The surface this binder covers belongs to a bacterial polymer-forming cytoskeletal protein, and it mixes greasy strand residues with polar and acidic ones.

Target sequence: MSNQNTATSKGLGFLGEDLFVEGTIHAEKKMVVGGTVNGSVSGDQEIVVTETGNINGKLEGSTVLVAGKVAGDLLAHKRLEVIASATITGEVQVPSGQLLIHEGAQLEAQCGTLFKELPQKQATS

The starting binder was a 75-residue minibinder.

Starting sequence: GKDKEGKFIFKFEDKDGKIETAAVTKYSDDKKIEFEYPKPHSTLIVDIPPDKGDYDYDRFNMRLDKKNKIWIILN

Computed backbone of the complex, before any changes:
């Protein structure tokens, strides 16, 4: 295999279940996380955390599907689907109506529906 | 979202793709909303509507456990 560090992949990204990464990973195309990442995972397109995937830190994607474990901050710009096998703890930000949680999933999180361009104001009303 | 009476509305998609809408009308102490998945193998669509009037979006705490109980804690 060529000299691939864990920084960026131009093709389909895939982390196998026995892989452990500390640091930051970015994918320009679909990323499938089956291993453990302590740090940050970001992607321009779809990110799938499989049943063996374990992300501790930050996960940011466009469409995110979680069947494994995510602990920390999860930001999905378009859609987040949480499969029955998943466990999510921490914070979740996703557009209103685009957080879908299958029966059986475990989640304990502070949730917000803020889009990136939406201003947030403190008001006494 | 909310209905015209201000009650929270939650949508569930069953395994056949049929959408059911339920309005949450009951609160427990400390502004806690409790409800359950209506059918096995259904999917909750979380649509907590912001009120764009006098304030920005509120954040809420959510918990789902293996017993299909859903808790939403409002602020």

On the target, the covered strands presented Leu99, Leu100, Ile101, Leu107 and Cys111, with Glu103, Gln106 and Gln110 offering polar contacts nearby. Two binder strands did most of the work. In one, Leu44 and Val46 made backbone-backbone hydrogen bonds with the target while Ile45 lay against Gly97 and Leu100. In the other, Phe60, Met62 and Leu64 paired with Cys111, Ala109 and Leu107. Binder residues Tyr37, Lys66 and Asn68 added contacts around the rim.

All structures and binding changes described here are a computational model's predictions; none was observed in an experiment. Each variant was compared with the reference, meaning the best design up to that point.

## Trial 1: p.Asp47Tyr/p.Leu64Trp

The predicted interaction between the target and the p.Asp47Tyr/p.Leu64Trp variant suffered badly, and the starting design remained the reference. Asp47 had only grazed the target's Ser96 and Gly97. Leu64 was more involved, lying against Ile101 and Leu107 and sharing a backbone-backbone hydrogen bond with Leu107. The variant's placement was too uncertain for its new contacts to be read. Tryptophan is much larger than leucine, so crowding at position 64 may have contributed.

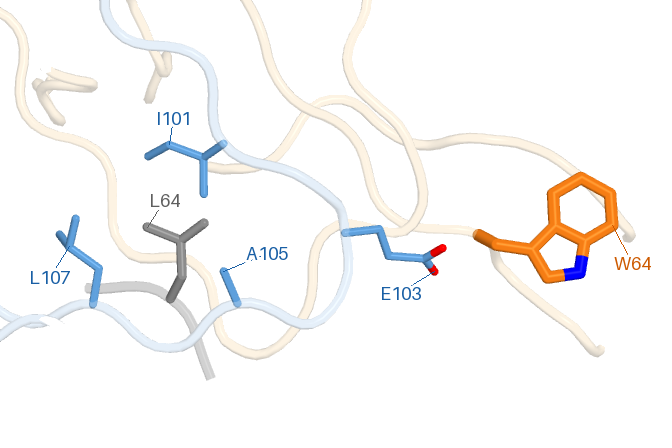
Close-up of p.Leu64Trp laid onto the earlier design's pose, with the old side chain gray, the new one orange and the target's Ile101, Glu103, Ala105 and Leu107 blue. The close-ups each come from a single predicted structure, whose polar contacts are dashed; a bond that most other predictions lack is treated as absent in the text.

## Trial 2: p.Phe60Trp/p.Arg63Met/p.Asp65Leu

Scored p.Phe60Trp/p.Arg63Met/p.Asp65Leu. Verdict: a predicted loss, so the reference stood. Phe60 had packed against the target's Cys111 and paired with it through the backbone. Arg63 lightly touched Leu107 and Glu108, and Asp65 brushed Ala105. No reliable pose emerged for the variant. Two charged side chains had become nonpolar, which may have cost some fit to the polar parts of the surface, but the three replacements cannot be separated.

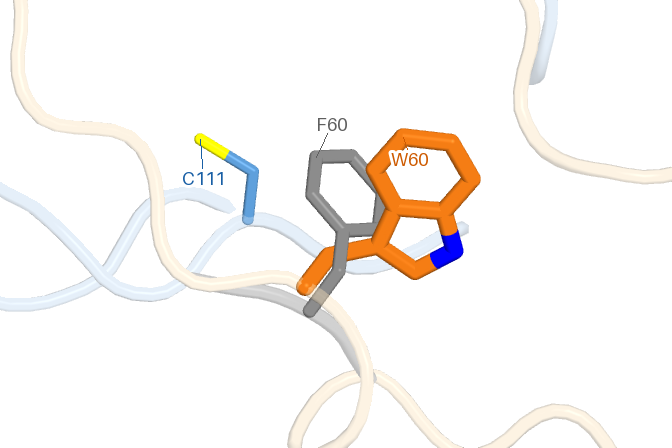
Close-up of p.Phe60Trp beside the target's Cys111.

## Trial 3: p.Tyr37Phe/p.Leu64Ile

In simulations of the complex with the target, the p.Tyr37Phe/p.Leu64Ile variant was predicted to bind more favorably than the reference and replaced it. Tyr37 had used its side chain to hydrogen-bond to the backbone of the target's Ile101, while packing on His102 and Glu103. Phe37 gave up that bond, kept both packing contacts and added Ile101. Ile64 preserved everything Leu64 had done at Ile101 and Leu107, although Val46 lost its packing on Ile101. A less polar ring beside Ile101 may have helped; the share owed to each replacement is unknown.

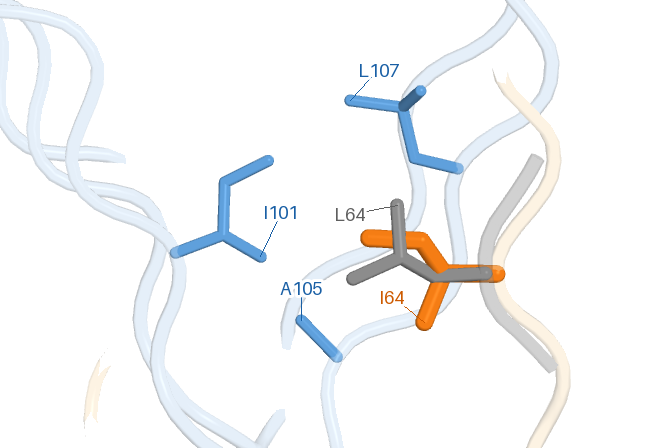
Close-up of p.Leu64Ile with the target's Ile101, Ala105 and Leu107.

## Trial 4: p.Phe37Trp/p.Ile48Val/p.Lys52Asp/p.Met62Leu

Against the reference, the p.Phe37Trp/p.Ile48Val/p.Lys52Asp/p.Met62Leu variant lost on predicted affinity by a wide margin and was dropped. Trp37 held the target's Ile101, His102 and Glu103 as Phe37 had, and Val48 kept its backbone hydrogen bond to Ser96 and its packing on Thr113. Position 52 had no steady target contact either way. The visible change was in the core: Leu62 no longer reached Ile101, and neighboring Ile64 lost Leu107. Leucine's different shape may have loosened this packing, though it was one replacement of four.

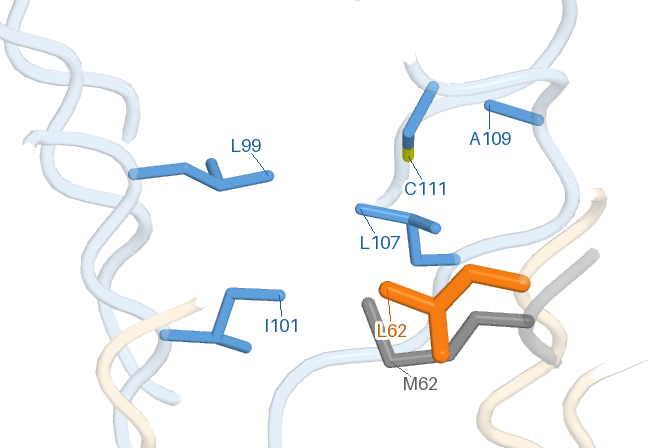
Close-up of p.Met62Leu with the target's Leu99, Ile101, Leu107, Ala109 and Cys111.

## Trial 5: p.Ile48Ser/p.Arg63Phe

With p.Ile48Ser/p.Arg63Phe applied, binding to the target was presumably reduced, and the reference held. Ser48 retained the backbone hydrogen bond to the target's Ser96 but lost the packing on Thr113 that Ile48 had supplied. Phe63 gained packing on Glu108, where Arg63 had made only light contact, while Met62 let go of Cys111. Serine is smaller and more polar than isoleucine, a likely reason for the lost packing.

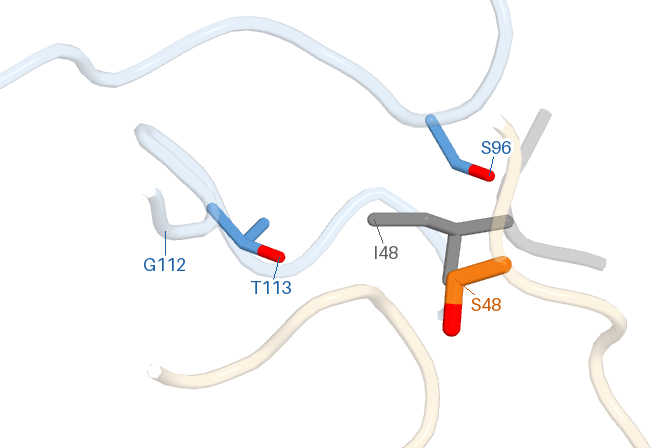
Close-up of p.Ile48Ser with the target's Ser96, Gly112 and Thr113.

## Trial 6: p.Phe37Tyr/p.Phe60Asp

p.Phe37Tyr/p.Phe60Asp: a much worse binder by prediction, and not carried forward. The first replacement restored the starting tyrosine at a position where Phe37 packed on the target's Ile101, His102 and Glu103. The second removed the aromatic ring resting on Cys111. The model gave no dependable placement for either new side chain. Putting a charged aspartate where a nonpolar ring had packed is the more obvious liability, but the pair was tested only together.

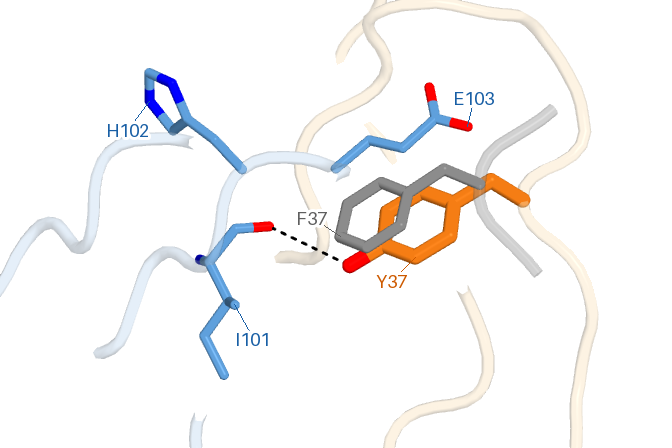
Close-up of p.Phe37Tyr with the target's Ile101, His102 and Glu103.

## Trial 7: p.Phe60Gly/p.Lys66Ile

The predicted interaction between the target and the p.Phe60Gly/p.Lys66Ile variant suffered heavily, leaving the reference in place. Phe60 had packed on the target's Cys111 as well as pairing with its backbone, and Lys66 had lain along Gln106. How the variant sat on the target could not be determined with confidence. Glycine has no side chain to replace the lost ring, which may explain part of the drop; isoleucine also removed the charge at position 66.

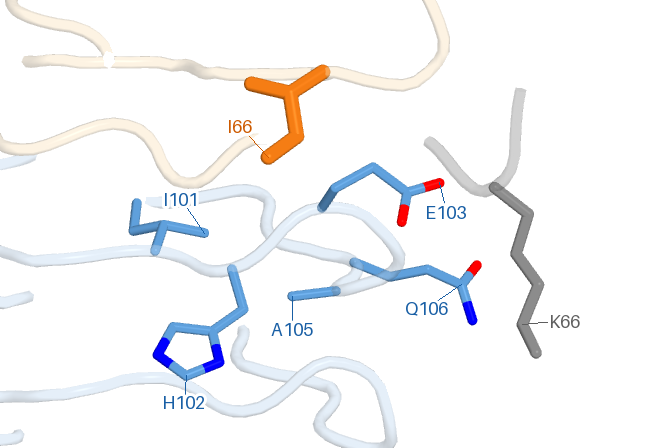
Close-up of p.Lys66Ile laid onto the earlier design's pose, near the target's Ile101, His102, Glu103, Ala105 and Gln106.

## Trial 8: p.Ile45Trp/p.Asp65Tyr

Scored p.Ile45Trp/p.Asp65Tyr. Verdict: a large predicted loss, with no change of reference. Ile45 had packed on the target's Gly97 and Leu100, whereas Asp65 had only skimmed Ala105 and Gln106. Both replacements introduced bulky aromatic rings, and the resulting pose was too doubtful to interpret. Tryptophan may simply have been too large for the space isoleucine filled.

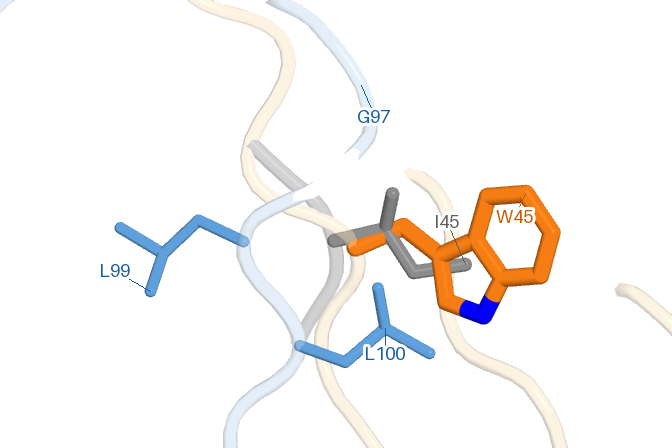
Close-up of p.Ile45Trp with the target's Gly97, Leu99 and Leu100.

## Trial 9: p.Phe60Met/p.Lys66Glu

In simulations of the complex with the target, the p.Phe60Met/p.Lys66Glu variant was predicted to bind less favorably than the reference, which was retained. Met60 kept the backbone pairing with the target's Cys111 but not the packing on it. Glu66 made only slight contact with Gln106, where Lys66 had packed. Asp47 also lost its hydrogen bond to Ser96, and Met62 its packing on Cys111. Losing the aromatic ring at position 60 plausibly weakened the contact with Cys111, though the charge reversal at 66 came with it.

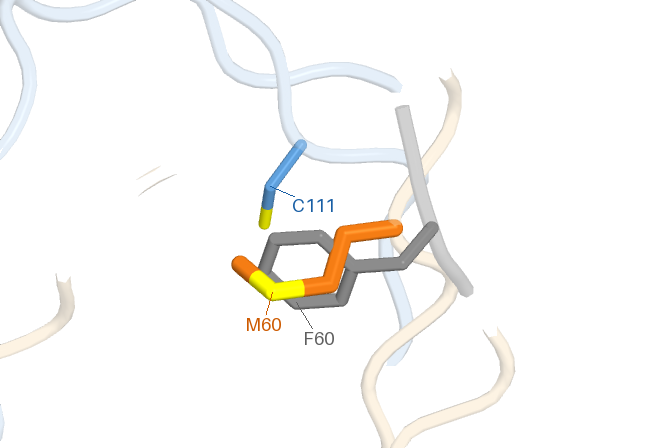
Close-up of p.Phe60Met beside the target's Cys111.

## Trial 10: p.Asp47Glu/p.Ile48Val/p.Arg59Trp

Against the reference, the p.Asp47Glu/p.Ile48Val/p.Arg59Trp variant won on predicted affinity and became the new reference. Glu47 stayed packed on the target's Gly97 but lost the hydrogen bond Asp47 had made to Ser96. Val48 reproduced Ile48's contacts with Ser96 and Thr113. Arg59 had packed on Gln110; Trp59 instead made light contact with Cys111 and Gly112. These contacts do not account for the gain.

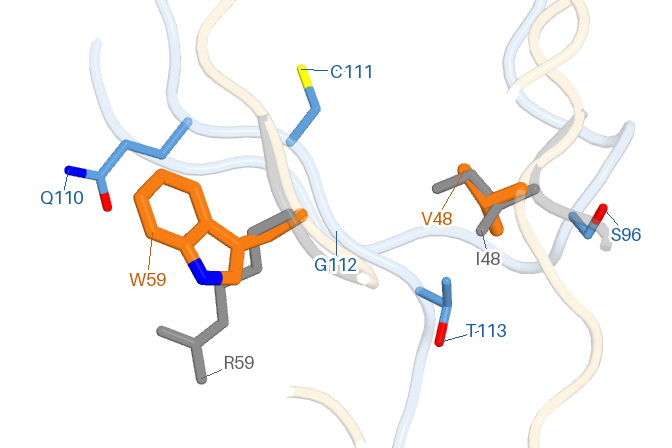
Close-up of p.Arg59Trp and p.Ile48Val with the target's Ser96, Gln110, Cys111, Gly112 and Thr113.

## Trial 11: p.Pro40Lys/p.Ser42Thr/p.Asp56Glu/p.Tyr57Arg

With p.Pro40Lys/p.Ser42Thr/p.Asp56Glu/p.Tyr57Arg applied, binding to the target was presumably enhanced, and the variant became the reference. Lys40 touched the target's Glu103 as lightly as Pro40 had, and Thr42 kept Ser42's backbone-backbone hydrogen bond with the same residue. Positions 56 and 57 had no steady target contact before or after. Asp58 lost a backbone pairing with Thr113. A positive lysine near negative Glu103 may have been favorable, but the contacts leave most of the gain unexplained.

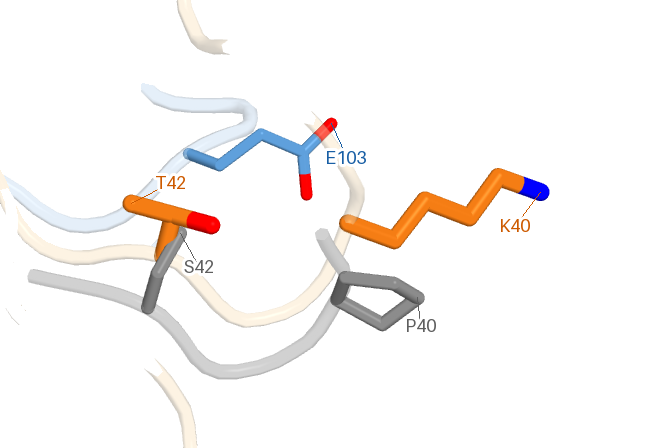
Close-up of p.Ser42Thr and p.Pro40Lys near the target's Glu103.

## Trial 12: p.Glu47Asp/p.Asp54Glu

p.Glu47Asp/p.Asp54Glu: a far worse binder by prediction, so the reference was kept. Glu47 had lightly touched the target's Ser96 and Gly97, and Asp54 had brushed Leu118. Both replacements preserved the negative charge and altered only side-chain length; the first also restored the starting residue. The variant's pose was not reliable, and nothing in the earlier contacts explains so large a drop.

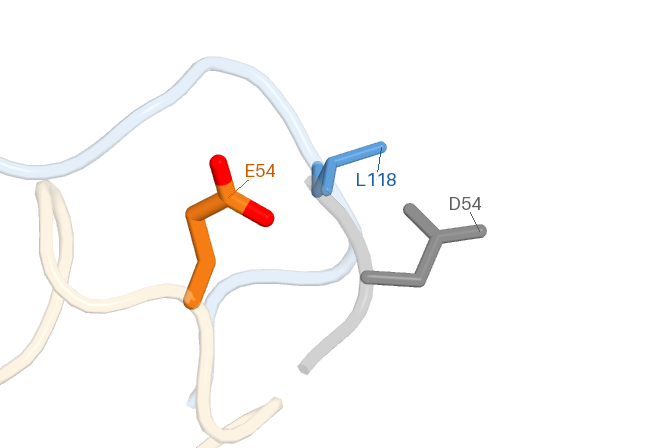
Close-up of p.Asp54Glu laid onto the earlier design's pose, near the target's Leu118.

## Trial 13: p.Asp54Lys/p.Asp58Pro

The predicted interaction between the target and the p.Asp54Lys/p.Asp58Pro variant benefited, and this sequence became the reference. Lys54 gave up the faint contact Asp54 had made with the target's Leu118. Pro58 kept Asp58's light touches on Cys111, Gly112 and Thr113. Two negative charges had gone from the binder, which may suit a target surface that carries glutamates, but no direct contact demonstrates this.

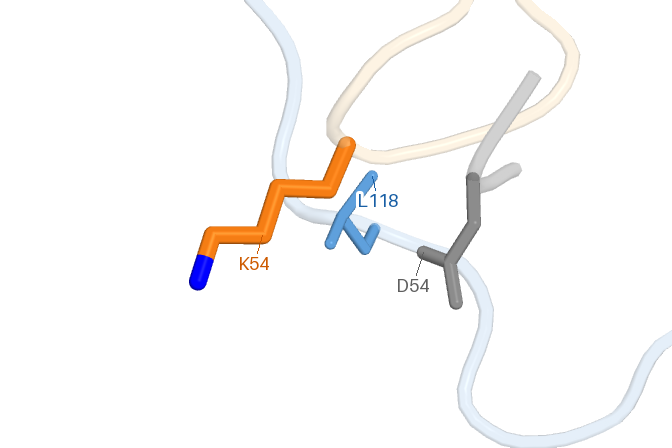
Close-up of p.Asp54Lys, with the old binder laid onto the new pose, near the target's Leu118.

## Trial 14: p.Lys39Ala/p.Thr42Ile/p.Phe60Trp/p.Asn68Asp

Scored p.Lys39Ala/p.Thr42Ile/p.Phe60Trp/p.Asn68Asp. Verdict: a large predicted loss, and the reference remained. Ala39 lost Lys39's light contact with the target's Glu103. Ile42 kept its backbone pairing there, and Trp60 held Cys111 while adding Gly112. Asp68 still packed on Glu103 and hydrogen-bonded to the backbone of Gly104, but now set a negative charge beside Glu103's own. That repulsion is a plausible cost. The binder also shifted, with Val48 losing Ser96 and Arg63 losing Glu108.

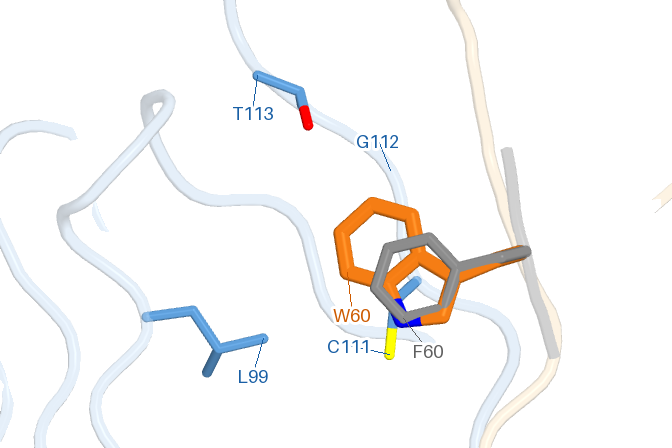
Close-up of p.Phe60Trp with the target's Leu99, Cys111, Gly112 and Thr113.

## Trial 15: p.Phe37Lys/p.Thr42Gln/p.Pro58Leu/p.Lys66Thr

In simulations of the complex with the target, the p.Phe37Lys/p.Thr42Gln/p.Pro58Leu/p.Lys66Thr variant was predicted to bind far less favorably than the reference, which stayed in place. Phe37 had packed on the target's Ile101, His102 and Glu103, Thr42 had paired with Glu103, and Lys66 had packed on Gln106. Pro58 had made only light contacts. No trustworthy arrangement replaced them. A charged lysine is a poor substitute for an aromatic ring against Ile101, but four replacements share the result.

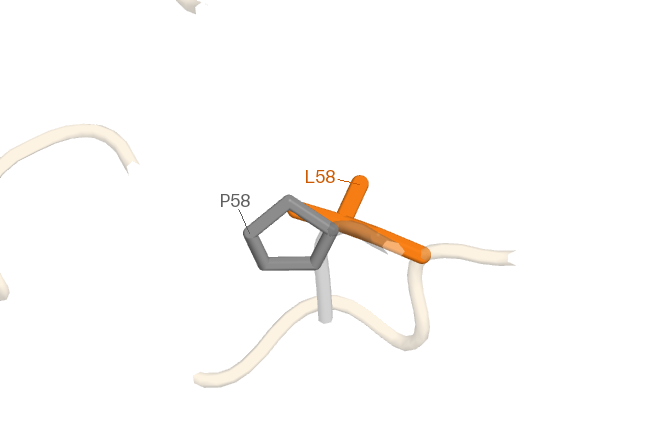
Close-up of p.Pro58Leu laid onto the earlier design's pose, with no target residue close enough to be drawn.

## Trial 16: p.Ala23Lys/p.Met62Leu

Against the reference, the p.Ala23Lys/p.Met62Leu variant lost heavily on predicted affinity and was set aside. Position 23 had no steady target contact with either residue. Leu62 kept its backbone pairing with the target's Ala109 and its packing on Cys111, but lost Ile101 and Leu107. Ile64 also lost Leu107, Val48 lost Ser96 and Arg63 lost Glu108. New contacts from His41 to Glu103 and Thr43 to Ile101 did not compensate. The weaker nonpolar packing around Leu62 probably mattered.

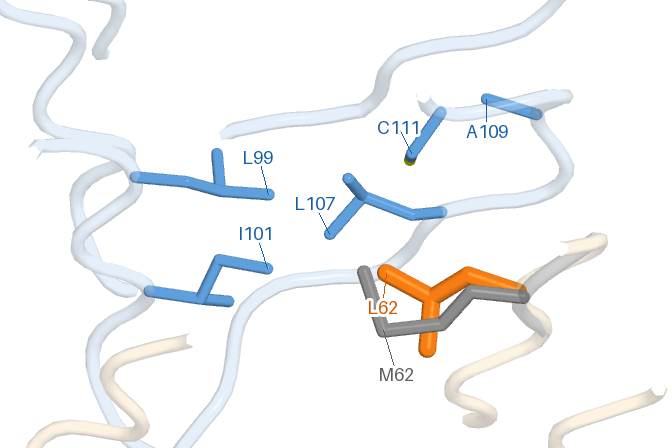
Close-up of p.Met62Leu, tested with p.Ala23Lys, with the target's Leu99, Ile101, Leu107, Ala109 and Cys111.

## Trial 17: p.Met62Leu/p.Lys67Asp

With p.Met62Leu/p.Lys67Asp applied, binding to the target was presumably reduced, and the reference was not replaced. Leu62 again kept Ala109 and Cys111 on the target while losing Ile101 and Leu107, and Ile64 again lost Leu107. Position 67 had no steady target contact before or after. The same loss of nonpolar packing is the likeliest visible reason, although the charge reversal at 67 may have contributed.

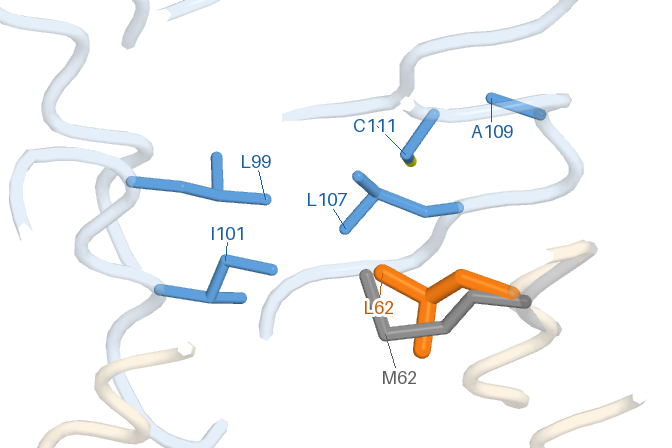
Close-up of p.Met62Leu, tested with p.Lys67Asp, with the target's Leu99, Ile101, Leu107, Ala109 and Cys111.

## The final design

The best design overall was the p.Asp54Lys/p.Asp58Pro variant from Trial 13, predicted to bind far better than the starting binder.

Final sequence: GKDKEGKFIFKFEDKDGKIETAAVTKYSDDKKIEFEFPKKHTTLIVEVPPDKGKYERPWFNMRIDKKNKIWIILN

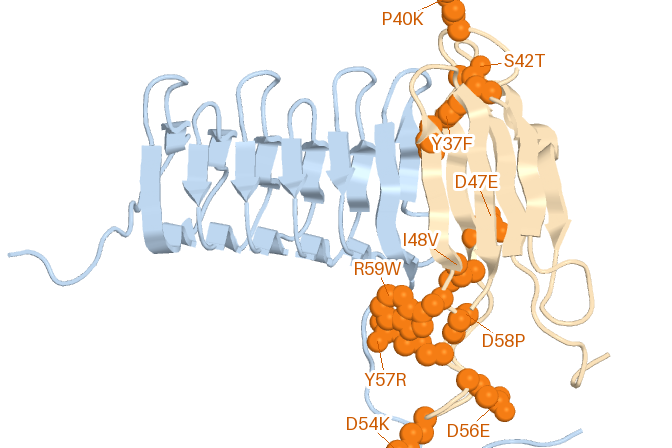
The whole final complex, with the target pale blue, the binder pale orange and the side chains that differ from the start shown as orange spheres.

## What this target wants from a binder

The predictions favor a nonpolar core on two binder strands. Ile45, Val46 and Val48 serve the target's stretch from Ser96 to Ile101, with Val48 also reaching Thr113; Phe60, Met62 and Ile64 serve Ile101, Leu107 and Cys111. Backbone pairing supports both strands, but keeping it did not rescue variants with altered side chains.

Position 60 favors phenylalanine: tryptophan, methionine, glycine and aspartate all appeared in losing variants. Position 62 favors methionine, since leucine lost in three different combinations. Neither position was tested alone, so the pattern is suggestive rather than proven. Position 64 accepted isoleucine, while tryptophan there fell in a losing pair. At position 37, phenylalanine is favored over tyrosine, tryptophan and lysine, again only from combined changes.

Around the rim, polarity and charge matter more. Asn68 suits Glu103 and Gly104, and an added negative charge there is best avoided. Lys66 is worth keeping beside Gln106, as isoleucine, glutamate and threonine all came with losses. Lys40, Thr42, Lys54, Arg57 and Pro58 arrived in winning combinations, but their individual value remains unresolved. In the final model Arg57 does hydrogen-bond to Gln93 and to the backbone of Thr113, making it a reasonable residue to preserve.